Fitting a Minibinder to a Hydrophobic Helical Surface

A helical surface that mixes hydrophobic side chains with charged ones poses a double problem: a binder must cover the nonpolar groups while leaving the polar ones with water or hydrogen-bond partners. The target here, a carboxymuconolactone decarboxylase-like domain-containing protein from Bacillaceae, presents such a site.

Target sequence: MKEAKDQGWALVAKLMKEEENLAVESGENGYTGLNGKFLTLLSIAVFVTNGDERALRQQFEAALLSGISVQEMMEAIQHCALLNGFPPSLKAMSLLKEVVDDQ

Starting 86-residue minibinder: SSSFSLIIYFDEDNDEENAEDLAEFLRERGVDAEVVITEDGEYAVEAVDNDPDDMVDALIELNEEHPGMSPFFSYEDGEFNIEIRI

Computed backbone of the complex, before any changes:
């Protein structure tokens, strides 16, 4: 199923944006300070941290389609290593390599 | 496809015996590692063209032995690189 193109979900997101304050350009999620790129990298960091490999693979794939570079994702993984320790980031790097190779 | 390479430098106790011990640690875990000499004449351990899963597993065990090791991850032109300082 197409993620953001689900008719019901897309309608809810649009209505929430229109009913909230529209003085500031909001991203697709209704946030005023965060854009899709930052939210994607934030989600990657969460999934690296909790070890959710299925979600992490999906985020890596979505990130590439949206124009986020492999280098930017590697930098997020590197930052997670600083905060979480090395092992979750090693696993995440290996998974990112698999995703890149599959493209 | 992409490639995956590793190099490990020593901040302390840089000598050939310690470098060879580290290379053997990795070899025992399925990583084809070798001792190399940098342009500055220091010893390092290099491993290239290994199975990524074997590399990850070996490095997790290495981190248990060296909890203060300092990794740097990078990507350039289809090459995934890990540089570690021990």
């Amino acid at each position: 199923m197409k993620e953001a193109k689900d008719q019901g979900w897309a309608l809810v997101a649009k209505l929430m944006k229109e009913e909230e304050n529209l003085a500031v350009e909001s991203g697709e999620n209704g946030y005023t300070g965060l854009n899709g790129k930052f939210l994607t990298l934030l989600s990657i960091a969460v999934f690296v941290t909790n070890g959710d490999e299925r979600a992490l693979r999906q985020q890596f794939e979505a990130a590439l389609l949206s124009g986020i570079s492999v280098q930017e994702m590697m930098e997020a993984i590197q930052h997670c290593a600083l905060l979480n320790g090395f092992p979750p980031s090693l696993k995440a790097m290996s998974l990112l390599k698999e995703v890149v190779d599959d493209q | 496809s992409s490639s995956f390479s590793l190099i490990i430098y020593f901040d302390e106790d840089n000598d050939e015996e310690n470098a060879e011990d580290l290379a053997e640690f990795l070899r025992e875990r399925g990583v084809d590692a070798e001792v190399v000499i940098t342009e500055d004449g220091e010893y390092a351990v290099e491993a290239v063209d290994n199975d990524p899963d074997d590399m990850v597993d070996a490095l997790i065990e290495l981190n248990e032995e060296h909890p203060g090791m300092s990794p740097f991850f990078s990507y350039e032109d289809g090459e995934f690189n890990i540089e570690i300082r021990i």

All structures and binding effects here are computed rather than measured, and may be mistaken. Every mutation is in the binder, and each variant is built on and compared with the current lead, initially the starting design.

The first variant combines S2R and F4Y. Ser2, in the N-terminal loop, hydrogen-bonds to target Lys97 and Asp101, while Phe4, on strand 1, rests against target Met93 and Lys97. Predicted affinity falls sharply. Tyr4 keeps those contacts and adds a hydrogen bond to the backbone of target Ser94, but Arg2 loses serine's bonds, the likelier cause.

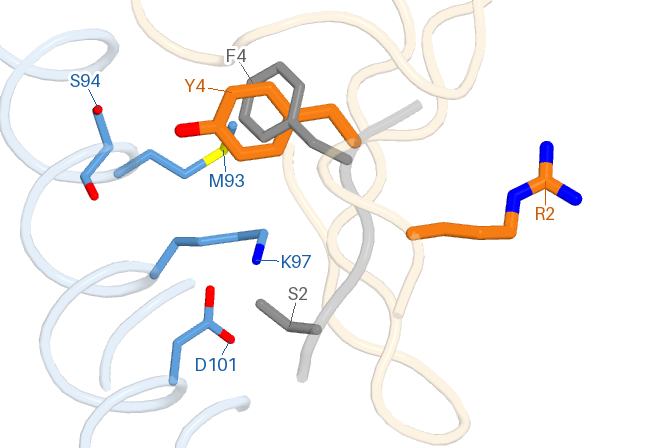
S2R and F4Y near target Met93, Ser94, Lys97 and Asp101, with old side chains gray, new ones orange and target residues blue. Dashes in these pictures mark polar contacts in a single prediction; the text goes by what most predictions agree on, which may be fewer bonds.

M69V alters a loop residue touching target Phe86, and F80M replaces a strand 5 ring spanning target Val70, Met74, Met93, Leu96, Lys97 and Val100. The predicted effect is negative. Val69 retains its contact, but Met80 misses target Val70 and Met74, suggesting that a flexible chain covers this patch less well than a ring.

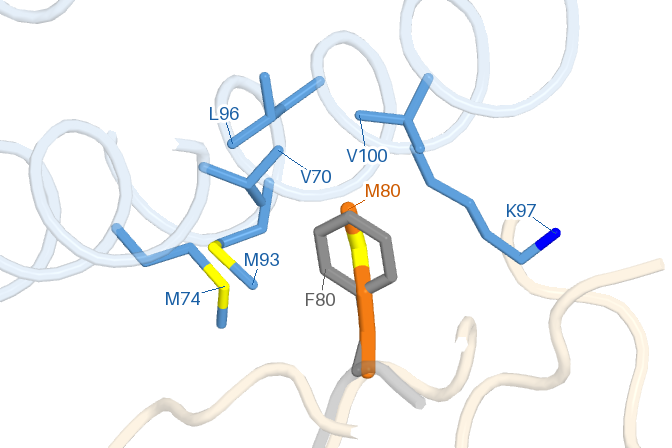
F80M among target Val70, Met74, Met93, Leu96, Lys97 and Val100.

F80I replaces the same ring, alongside N81L at a neighbor that grazes target Met93. Predicted affinity decreases greatly. Ile80 reaches only target Met93 and Lys97, and Leu81 makes no lasting contact. The shorter, branched isoleucine probably leaves the patch underfilled.

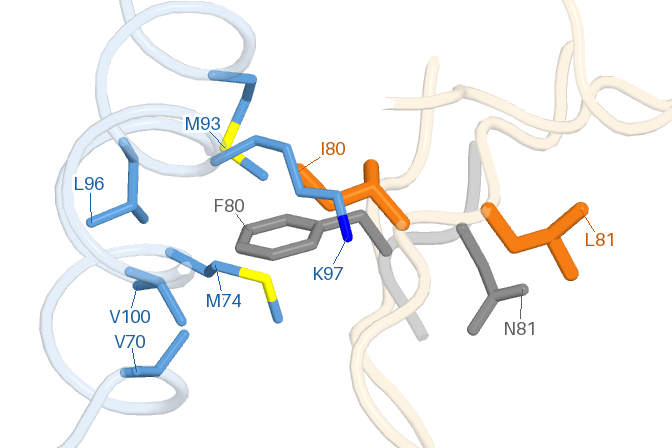
F80I and N81L with target Val70, Met74, Met93 and Lys97.

Next, L26F changes a helix 1 residue without steady target contact, and N63H changes a helix 2 residue lying against target Phe86. Predicted affinity rises, and this variant becomes the current lead. His63 touches both target Phe86 and Pro87. Its flat ring may suit these cyclic side chains, although Phe26, still off the interface, could contribute through the fold.

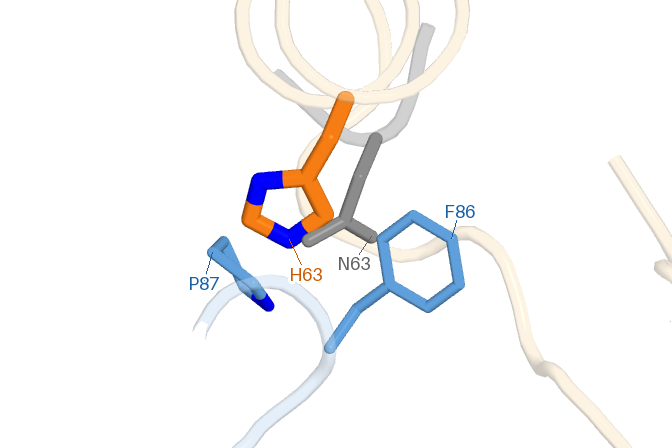
N63H beside target Phe86 and Pro87.

I60M, Y75D and I82W come together. Ile60 on helix 2 touches target Lys91, Tyr75 on strand 4 covers target Val70 and Met74, and Ile82 on strand 5 meets target Met93. The predicted effect is strongly negative, and the binder cannot be placed reliably. A charge against nonpolar residues or an oversized tryptophan could be responsible.

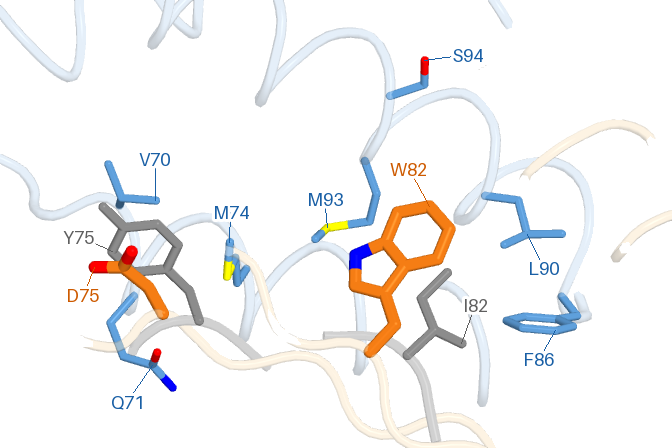
Y75D and I82W near target Val70, Met74, Phe86 and Met93.

F4L removes the ring against target Met93 and Lys97, while P52G removes a loop proline touching that same lysine. Predicted affinity is essentially unchanged, and neither mutation is kept. Leu4 preserves the packing, and the backbones of binder Asn50 and Asp51 now bond to target Lys97. Losing the proline contact and one Ser2 hydrogen bond may offset that gain.

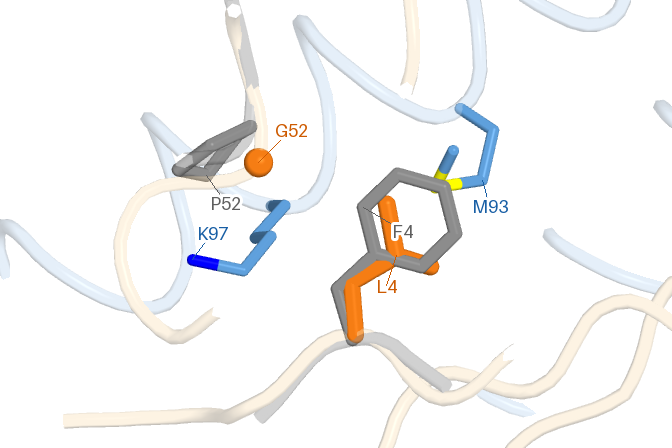
F4L and P52G beside target Met93 and Lys97.

S2L replaces the serine bonded to target Lys97 and Asp101, and V56L enlarges a helix 2 residue touching target Leu90. Predicted affinity falls steeply. No dependable binding geometry emerges, so the missing hydroxyl and crowding at position 56 remain only possible causes.

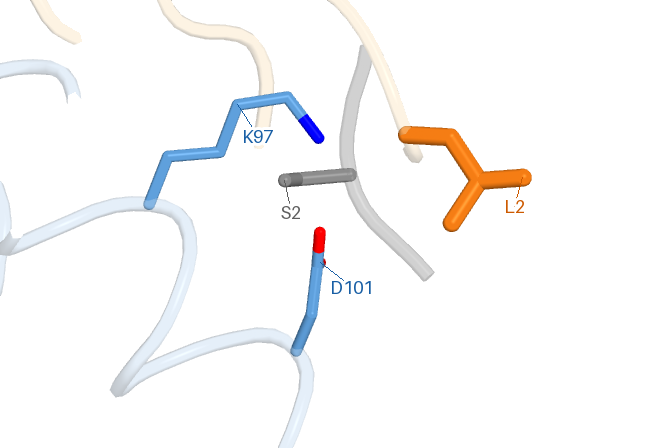
S2L, with the variant overlaid on the earlier design's pose, near target Lys97 and Asp101.

F4L is now paired with F80R, replacing two rings that both contact target Met93 and Lys97. The predicted effect is strongly negative, and the modelled complex is uncertain. Since Leu4 is tolerated alongside Gly52, suspicion rests on arginine, which brings charge to a largely hydrophobic patch.

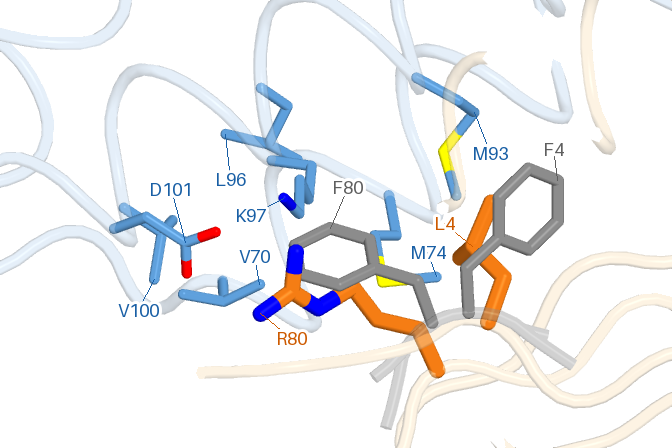
F80R and F4L near target Met74, Met93, Lys97 and Asp101.

S3D, F72H and N81F alter strand residues that only brush target Lys97, Gln78 and Met74, respectively. Predicted affinity decreases markedly. Asp3 and His72 remain marginal contacts, and Phe81 has no stable partner. These small contact changes do not explain the loss.

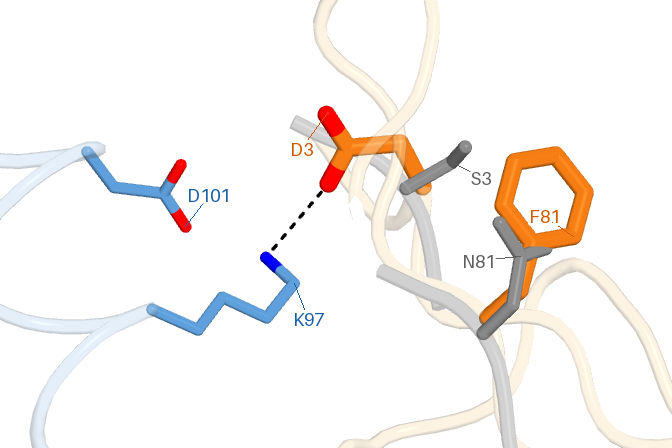
S3D and N81F with target Lys97 and Asp101.

F10Y changes a loop residue off the interface, and I60L reshapes the side chain touching target Lys91. Predicted affinity increases, and both mutations enter the current lead. Leu60 lies against target Pro87 and Leu90, so moving the branch point outward may improve hydrophobic fit. Tyr10 makes no steady contact, but an indirect contribution remains possible.

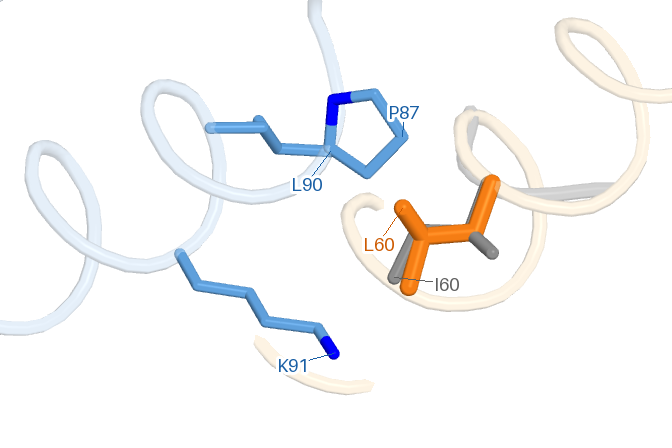
I60L beside target Pro87, Leu90 and Lys91.

Another variant combines F4M, L6V and P52G. Phe4 contacts target Met93 and Lys97, Leu6 on strand 1 has no regular target partner, and Pro52 now only skims the lysine. The predicted effect is positive, and all three are carried forward. Met4 additionally reaches target Ser94, while the backbones of binder Asn50 and Asp51 again bond to target Lys97. Glycine probably frees the loop to make these bonds, but they bring no net gain alongside Leu4, so Met4 or Val6 may also matter.

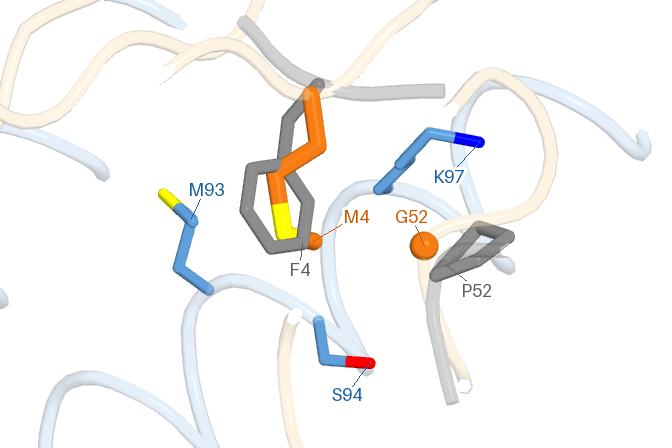
F4M and P52G near target Met93, Ser94 and Lys97.

S2L returns with L59I. Ser2 bonds to target Lys97 and Asp101, and Leu59 on helix 2 touches target Phe86 and Leu90. Predicted affinity falls substantially. Ile59 keeps its partners, and Leu2 retains the backbone bonds and lies against target Val100 and Asp101. The side-chain bond to that aspartate disappears, however, suggesting that nonpolar contact poorly replaces it. Binder Ile82 also loses target Phe86.

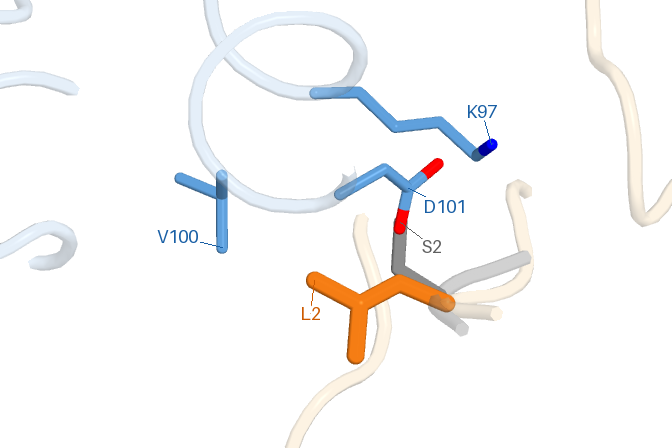
S2L beside target Lys97, Val100 and Asp101.

S3E, F72S and F80K replace a serine grazing target Lys97, a strand 4 ring against target Gln78, and the ring over the patch around target Met93. A large decrease in predicted affinity follows. Glu3 and Ser72 make only glancing contact. Lys80 forms a salt bridge with target Asp101 but abandons target Val70, Met74, Met93 and Leu96, and the ion pair probably cannot repay that lost burial.

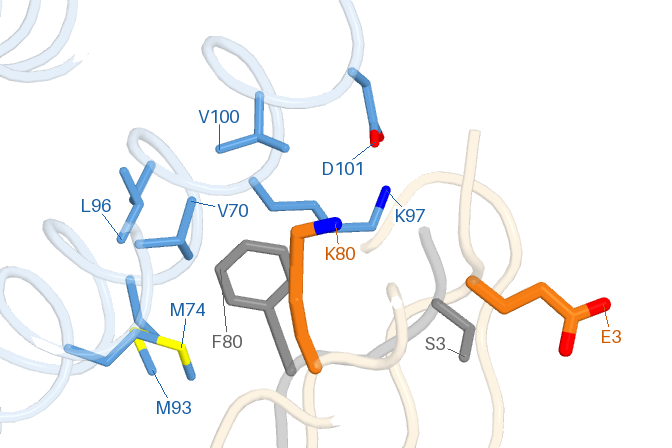
F80K and S3E near target Met93, Lys97, Val100 and Asp101.

M69Q, F72S and Y75L alter residues touching, respectively, target Phe86, Gln78, and the Val70 and Met74 pair. The predicted effect is strongly negative. Leu75 keeps tyrosine's partners, but Gln69 disengages and Ser72 scarcely reaches the target. Reduced packing at several places is a plausible cause.

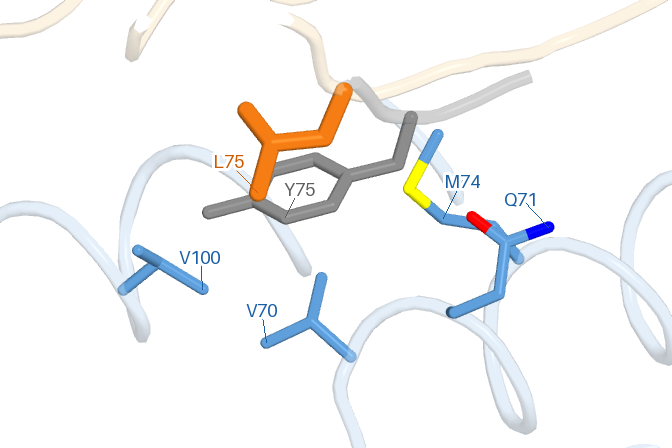
Y75L near target Val70, Gln71, Met74 and Val100.

F72Y adds a hydroxyl to the ring against target Gln78, while F73S removes the neighboring ring, nestled among target Met74, Ile77, Gln78, Ala81, Phe86, Ser89, Leu90 and Met93. Predicted affinity decreases. Ser73 preserves a backbone hydrogen bond to target Gln78 but otherwise meets only Met93, probably leaving the pocket mostly empty.

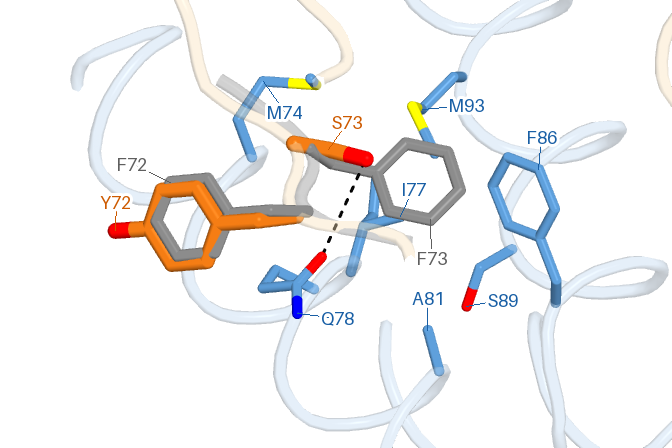
F73S and F72Y with target Ile77, Gln78, Phe86 and Met93.

F72Y, at the target Gln78 contact, is also tried with V56I, which enlarges the valine against target Leu90. Predicted affinity falls. Tyr72 keeps its partner and Ile56 gains target Ser94, but binder Met4 loses that serine and binder Ile82 loses target Phe86. The extra bulk may disturb nearby packing, though the tyrosine could equally be responsible.

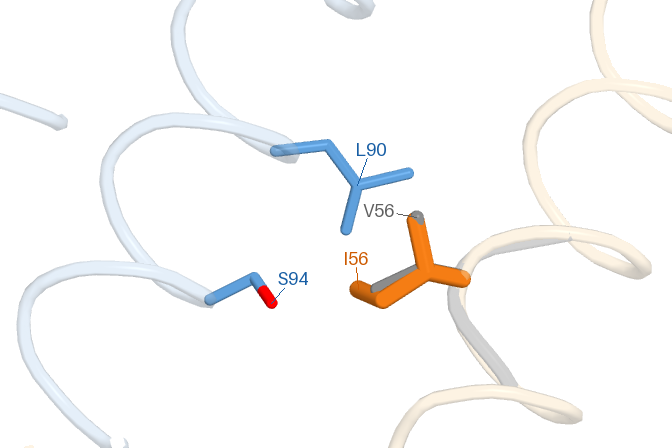
V56I beside target Leu90 and Ser94.

D51L, F72W and F73L change the loop residue whose backbone bonds to target Lys97, the ring against target Gln78, and the pocket-filling ring. Predicted affinity holds about level, so the current lead stays. Leu73 retains the backbone bond and touches target Phe86, Ser89 and Met93, while Trp72 stays against Gln78. Leu51 meets target Met93 and Ser94 and bonds to the latter through its backbone, perhaps compensating for the emptier pocket.

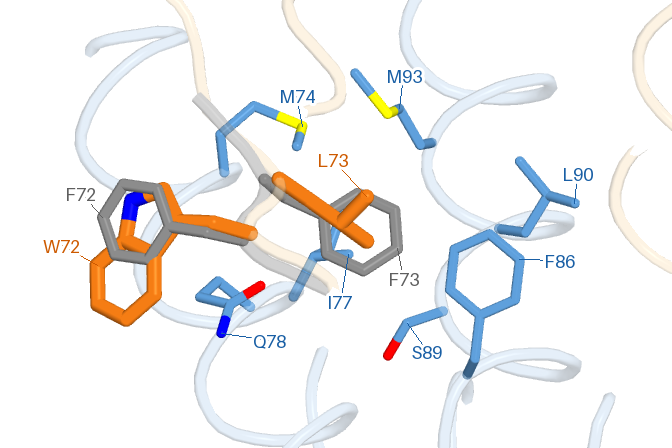
F73L and F72W with target Gln78, Phe86, Ser89 and Met93.

The best design overall carries F4M, L6V, F10Y, L26F, P52G, I60L and N63H. Its predicted affinity is far above that of the start, and its interface is modelled with confidence.

Final sequence: SSSMSVIIYYDEDNDEENAEDLAEFFRERGVDAEVVITEDGEYAVEAVDNDGDDMVDALLELHEEHPGMSPFFSYEDGEFNIEIRI

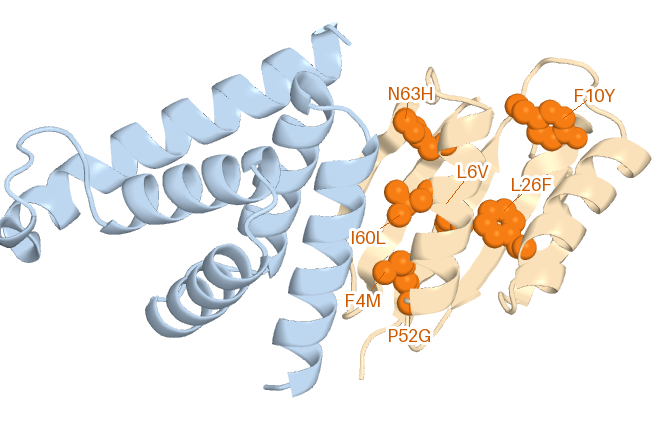
The final complex, with the target pale blue, the binder pale orange and side chains that differ from the start as orange spheres.

The predictions favor broad hydrophobic coverage at the center of this site. Binder Phe80 spans the patch around target Met74, Met93 and Val100, flanked by binder Tyr75 and Ile82. Binder Phe73 fills the adjoining pocket, where leucine is tolerated in one combination. Around target Phe86, Pro87 and Leu90, the favored binder set is Val56, Leu59, Leu60, His63 and Met69.

At the charged edge formed by target Lys97 and Asp101, the predictions favor a small hydrogen-bonding serine at binder position 2, with methionine at 4 and a glycine at 52 that appears to let the loop backbone engage the lysine. They disfavor bulky residues at 2, charged or smaller side chains at 80, and polar replacements for the central hydrophobic contacts. Because the mutations come in groups, each of these single-position preferences remains an inference.